# Design review: a minibinder for a GntR C-terminal domain-containing protein

The starting design is a 66-residue, three-helix minibinder that rests mainly its first and third helices against a largely helical face of the target, a GntR C-terminal domain-containing protein from Actinomycetes.

Target sequence: MSKPKVTGVSMWGLDWEYVASNKDLARRVLVFLEDRRVITDHPDREDFDSTRESADQIRKFLTLEIMNVKAGGELERALKAIRTASRAFVDAAGQDSKLFKSDHRYFKMTLVAYREVVARQVAAISVNFKLPITDELAQLLAEHDLSSHQT

Starting binder: EKISEKVVENLLKFLNAFFEAEGISPKQAKIAVALLKKIFKDDDGGDIKDIKKTVIKGFRKVKKLQ

Predicted structure:
Amino acid sequence: MSKPKVTGVSMWGLDWEYVASNKDLARRVLVFLEDRRVITDHPDREDFDSTRESADQIRKFLTLEIMNVKAGGELERALKAIRTASRAFVDAAGQDSKLFKSDHRYFKMTLVAYREVVARQVAAISVNFKLPITDELAQLLAEHDLSSHQT
Amino acid sequence: EKISEKVVENLLKFLNAFFEAEGISPKQAKIAVALLKKIFKDDDGGDIKDIKKTVIKGFRKVKKLQ
Repeated sequence: MSKPKVTGVSMWGLDWEYVASNKDLARRVLVFLEDRRVITDHPDREDFDSTRESADQIRKFLTLEIMNVKAGGELERALKAIRTASRAFVDAAGQDSKLFKSDHRYFKMTLVAYREVVARQVAAISVNFKLPITDELAQLLAEHDLSSHQT
Repeated sequence: EKISEKVVENLLKFLNAFFEAEGISPKQAKIAVALLKKIFKDDDGGDIKDIKKTVIKGFRKVKKLQ
């Protein structure tokens, strides 16, 4: 658990603490994403309910994390894109994952589209904050032809 | 077999999140939606490699509209 930060004065003089924490926040987000079933499960596994719930976990997590991000920056944009995609994925499943269960091709196309959004934002975060990409996220980037964005 | 209109519209919601992050205008987004509907409906991929190719191809065509 990190030490509390002084957030109420950031606009008048303590803003560097907020800026320095963006890299730490970005690292925390990458660590969280790499262990999500919606990111890591093989699409042929077709675990519709678990995958939907995994995307909803990402949406909820990012809602909280975005509150601590410097407004207008590249990190905020990337996290909002992933959160929007996560909400859309949950909606795409339908009530009780009914739409995924009714059409397995739809599930797989929706999952790949979701992962394309996530992969592009992960690559951007890695480049912008010079953060290494670990095994599961590296595989995500490779599957979406984004490995060359790593330096 | 072709993908239903409802499925295509739902798939475009994820791409809209990317569009928003990239700053695509509403006018450009309408053009992108029409392009992707054609690509997704004309493709009949059955396995994960074909599905991935179709989705990534559509995404890249939208980026070229910027």

Binder Leu11, Phe14, Ile51 and Val55 cover a nonpolar patch that includes target Phe89, Met109, Val112 and Ala113. Binder loops meet target Arg105 on one side, and binder Phe59 lies against target Arg120 on the other. All structures and binding effects described here are computed, not measured.

## Step 1

The pair p.Phe14Ile + p.Phe18Tyr is predicted to improve binding, and the result becomes the parent sequence. The smaller binder Ile14 keeps only target Ala88 and Ala113 from the old ring's contacts. Binder Tyr18 still meets target Val117 and adds packing and a hydrogen bond with target Arg120. Neither substitution can be credited alone.

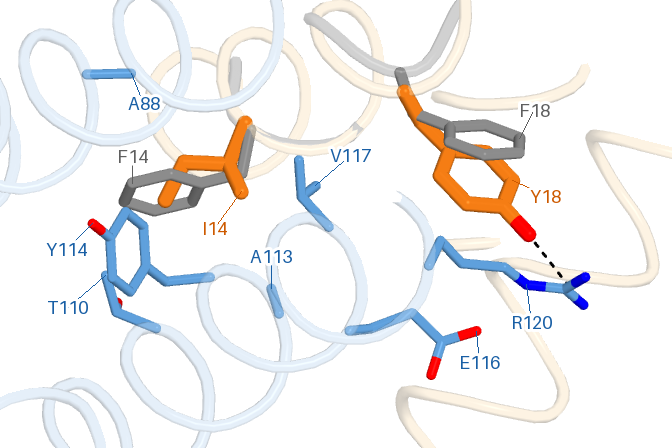
The sites of p.Phe14Ile + p.Phe18Tyr, with old side chains gray, new ones orange, and target residues, including Ala88, Ala113 and Arg120, blue. The close-ups each come from a single predicted structure, whose polar contacts are dashed; the discussion ignores those that don't recur across predictions.

## Step 2

With p.Val7Asp + p.Tyr18Met, the design is predicted to bind far worse, and both are dropped. In the parent sequence, Val7 touches target Tyr106 and Tyr18 hydrogen-bonds to target Arg120. The variant cannot be placed reliably on the target, so its contacts are unknown.

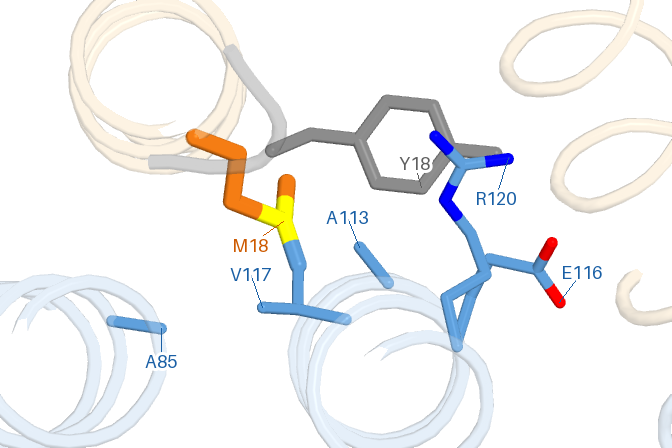
The p.Tyr18Met site, with target Val117 and Arg120.

## Step 3

The substitution p.Ile3Phe makes the design more likely to bind, by the model, and is kept. Neither side chain holds a consistent target contact from this loop position. Small shifts elsewhere leave the gain unexplained.

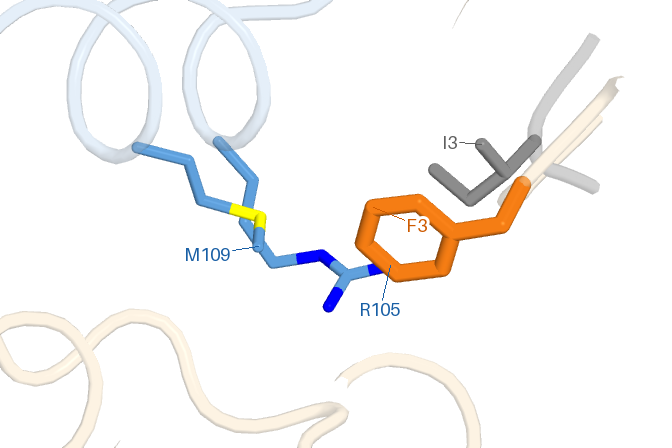
The p.Ile3Phe site, with target Arg105 and Met109.

## Step 4

In helix 1, p.Val7Gln is predicted to improve binding and joins the parent sequence. Glutamine preserves valine's packing against target Tyr106 and adds a hydrogen bond to target Asp103, suggesting that a longer, neutral polar side chain suits this spot. Binder Phe3 also settles against target Tyr106.

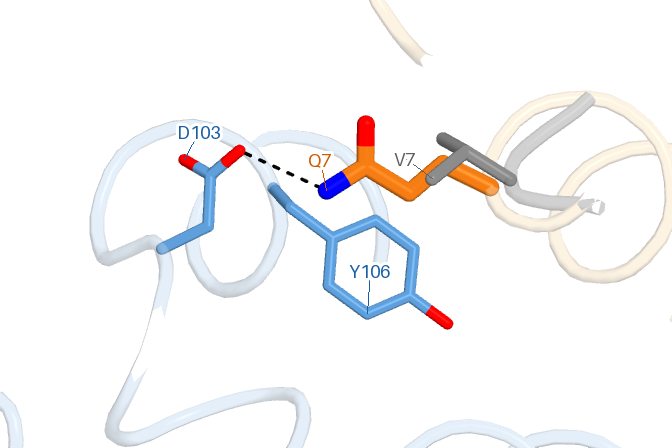
A view of p.Val7Gln beside target Asp103 and Tyr106.

## Step 5

In helix 3, p.Phe59Tyr is predicted to impair binding and is set aside. Phenylalanine lies across target Glu116, Val117 and Arg120, whereas tyrosine keeps only the arginine, to which it hydrogen-bonds. The new bond apparently does not repay the lost packing and the lost salt bridge between binder Arg60 and target Asp145.

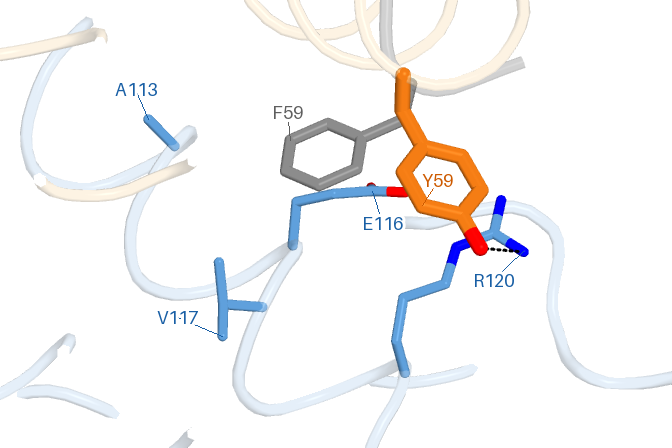
The p.Phe59Tyr site, with target Glu116, Val117 and Arg120.

## Step 6

The p.Ile51Arg variant is predicted to bind worse, so the parent sequence stands. From helix 3, isoleucine touches target Lys108, Met109 and Val112; arginine retains only the methionine. A positive charge probably fits poorly on nonpolar surface beside a lysine.

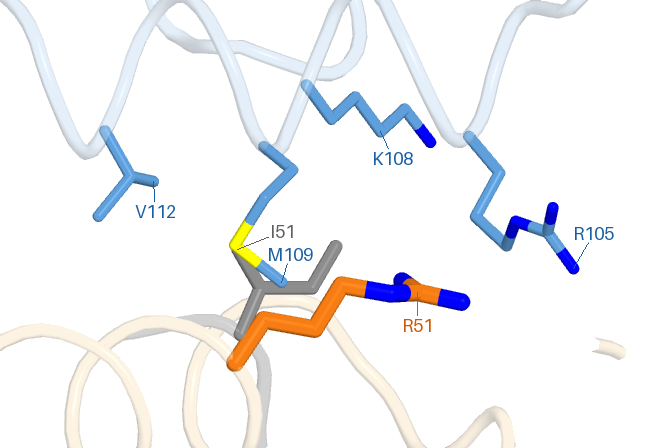
A view of p.Ile51Arg among target Lys108, Met109 and Val112.

## Step 7

With p.Asp43Ala, predicted binding is about unchanged, and the substitution is not kept. The loop aspartate rests on target Met109, which alanine only grazes, so that contact seems to matter little.

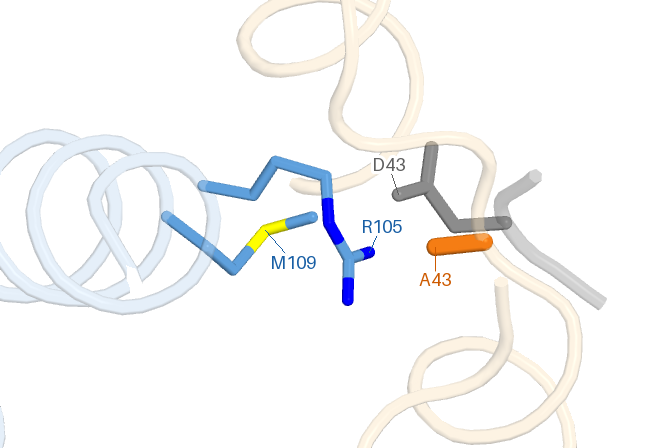
The p.Asp43Ala site, with target Arg105 and Met109.

## Step 8

The substitution p.Ala17Asp is predicted to impair binding severely and is discarded. In helix 1, alanine nestles against target Ala81, Thr84 and Ala85. Aspartate keeps only the threonine, and binder Ile14 loses target Phe89 and Tyr114, which it reaches in the parent sequence. A larger, charged group in this tight spot may displace the helix.

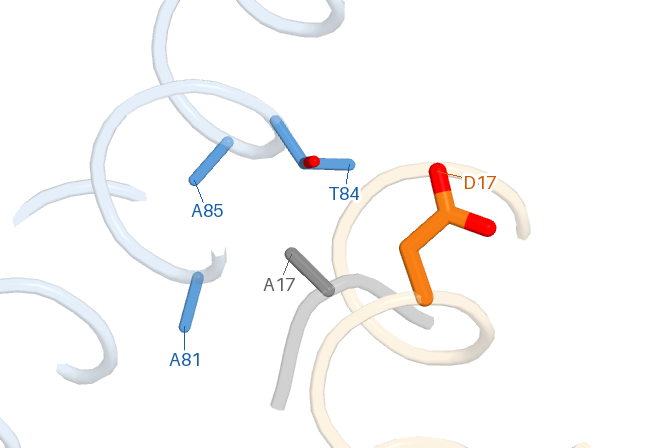
A view of p.Ala17Asp facing target Ala81, Thr84 and Ala85.

## Step 9

Carrying p.Phe59Asn, the design is far less likely to bind, by the model, so phenylalanine stays. Asparagine hydrogen-bonds to target Glu116 but gives up all of the ring's packing. As with tyrosine, a polar bond seems a poor trade for broad surface contact.

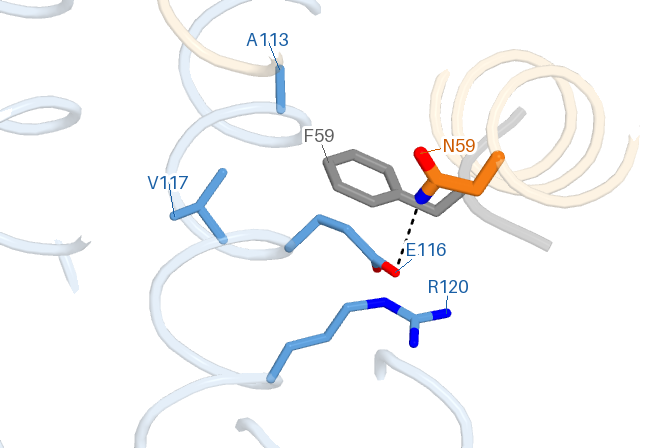
The p.Phe59Asn site, with target Glu116, Val117 and Arg120.

## Step 10

The combination p.Phe3Leu + p.Lys52Ala + p.Ile56Val is predicted to bind far worse and is dropped. Binder Phe3 by now spans target Arg105, Tyr106 and Met109, while leucine reaches only the last. Binder Ala52 loses lysine's salt bridge to target Glu143 and most of its contact with target Val112; binder Val56 still meets target His144. The effects of these three smaller side chains cannot be separated.

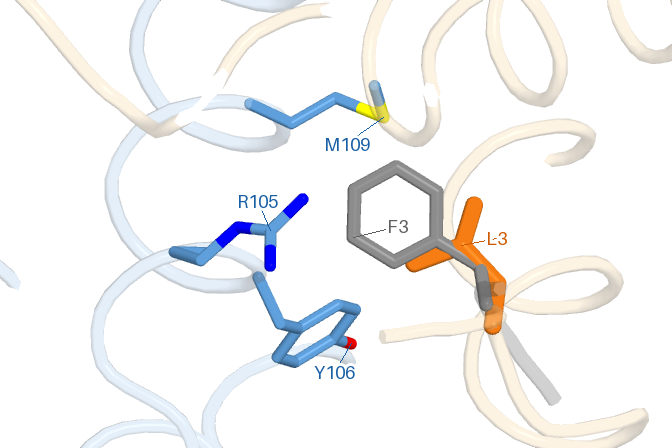
The p.Phe3Leu site, with target Arg105, Tyr106 and Met109.

## Step 11

Together, p.Ile48Val + p.Ile56Leu + p.Phe59Trp are predicted to impair binding greatly, and none is kept. Binder position 48 leaves target Pro43, position 56 leaves target His144, and tryptophan holds only target Glu116. Helix 3 appears to need particular shapes as well as nonpolar character, though no single substitution can be blamed.

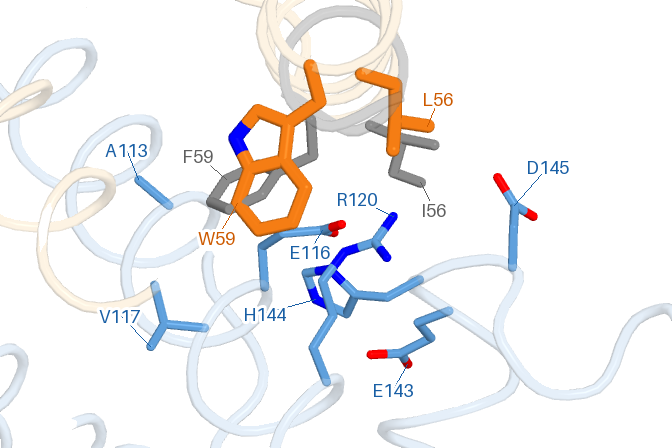
A view of p.Ile56Leu + p.Phe59Trp near target Glu116, Arg120 and His144.

## Step 12

The p.Glu22Asp variant is less likely to bind, by the model, and is set aside. Glutamate in helix 1 brushes target Gln121, and the shorter aspartate brushes target Arg77. Such faint contacts do not explain the loss.

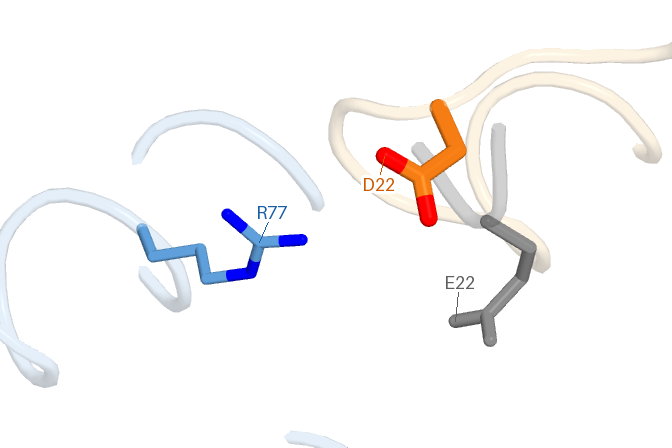
The p.Glu22Asp site near target Arg77, with the old binder overlaid on the new pose.

## Step 13

With p.Ile14Met, the design is predicted to bind far worse, so isoleucine stays. Methionine keeps target Ala88, Phe89, Ala113 and Tyr114 and even adds target Ala85, so the contacts offer no explanation. One possibility is that its flexible chain costs more to hold in place.

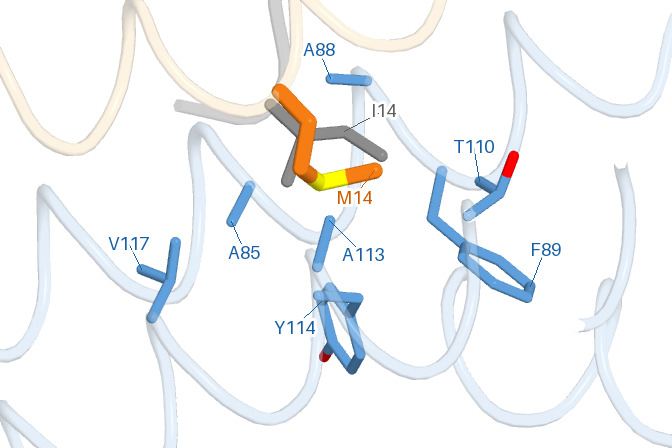
A view of p.Ile14Met among target Ala85, Phe89, Ala113 and Tyr114.

## Step 14

The loop substitution p.Gly45Ser is predicted to improve binding and enters the parent sequence. Both residues only skim target Arg105. Serine may restrain the loop, but the contacts reveal no cause.

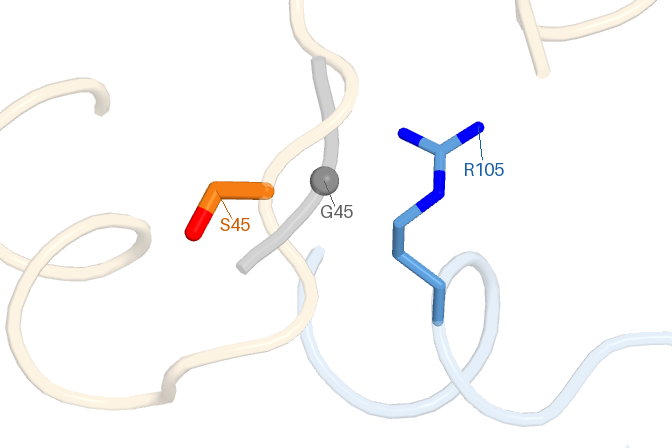
The p.Gly45Ser site, with target Arg105.

## Step 15

The pair p.Tyr18Val + p.Ala21Gly leaves the design far less likely to bind, by the model, and is discarded. Binder position 18 trades target Arg120 for Val117, a contact that binder Phe59 loses. Glycine gives up alanine's light touch on target Arg77, Ala81 and Gln121 and may also loosen helix 1.

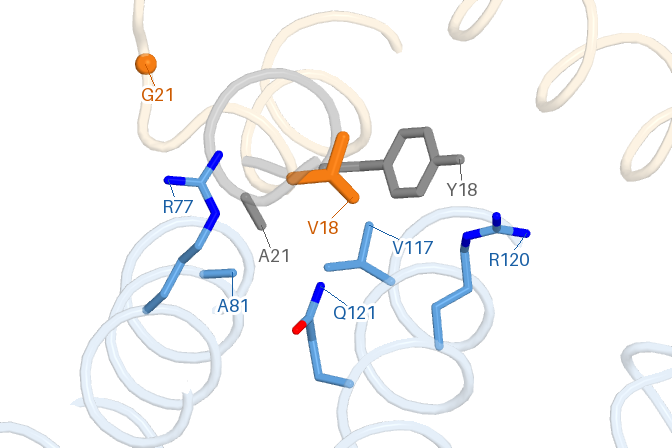
A view of p.Tyr18Val + p.Ala21Gly near target Ala81, Val117 and Arg120.

## Step 16

With p.Tyr18Val + p.Phe19Leu + p.Gly46Thr, the design is predicted to bind better, and all three carry forward. Binder Val18 meets target Val117 and Gln121, while target Arg120, formerly against the tyrosine, forms a salt bridge with binder Glu22. Binder position 19 has no lasting target contact before or after. In the binder loop, Thr46 stays peripheral, but Ser45 gains a backbone hydrogen bond to target Arg105.

Valine also appears in step 15, so the accompanying substitutions evidently separate the two outcomes, although their individual shares are unknown.

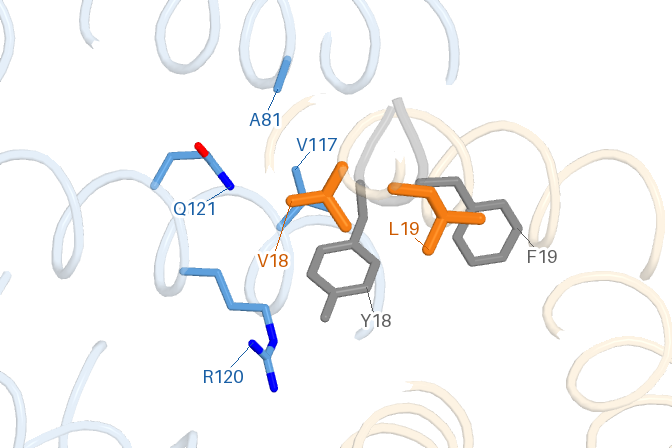
A view of p.Tyr18Val + p.Phe19Leu near target Val117, Arg120 and Gln121.

## Step 17

The pair p.Glu1Met + p.Ile48Ala is predicted to impair binding sharply and is dropped. Binder position 1 keeps its backbone hydrogen bond to target Arg105, and position 48 still touches target Pro43. However, binder Lys52 loses its salt bridge to target Glu143, and binder Val55 leaves target Ala113. Helix 3 may sit less well, though neither substitution is isolated.

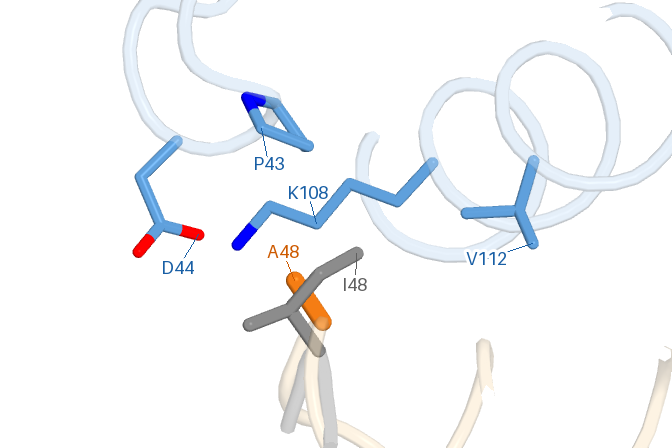
The p.Ile48Ala site, with target Pro43, Lys108 and Val112.

## The final design

The best design overall comes from step 16 and is predicted to bind far better than the start, with a confidently modelled interface. It carries p.Ile3Phe + p.Val7Gln + p.Phe14Ile + p.Phe18Val + p.Phe19Leu + p.Gly45Ser + p.Gly46Thr.

Final binder: EKFSEKQVENLLKILNAVLEAEGISPKQAKIAVALLKKIFKDDDSTDIKDIKKTVIKGFRKVKKLQ

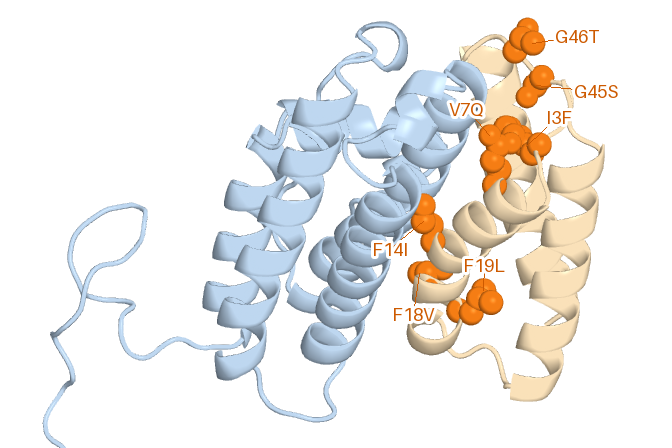
The final complex, with the target pale blue, the binder pale orange, and side chains that differ from the start as orange spheres.

## What this target wants from a binder

The predictions favor a closely fitted nonpolar center: binder Leu11, Ile14, Ile51 and Val55 over target Phe89, Met109, Val112 and Ala113. They also favor a small binder Ala17 against target Thr84 and Ala85, and phenylalanine at binder positions 3 and 59, beside target Tyr106 and Arg120 respectively.

Around that center, the preferred design pairs binder Gln7 with target Asp103 and offers loop backbone to target Arg105. Binder Glu22, Lys52 and Arg60 form salt bridges with target Arg120, Glu143 and Asp145, respectively.

In the binder, the predictions argue against charge at positions 17 and 51, methionine at 14, aspartate at 22, and trading ring packing for a hydrogen bond at 59. Trimming or reshaping positions 48, 52 and 56 also looks risky, though that evidence comes only from combined substitutions.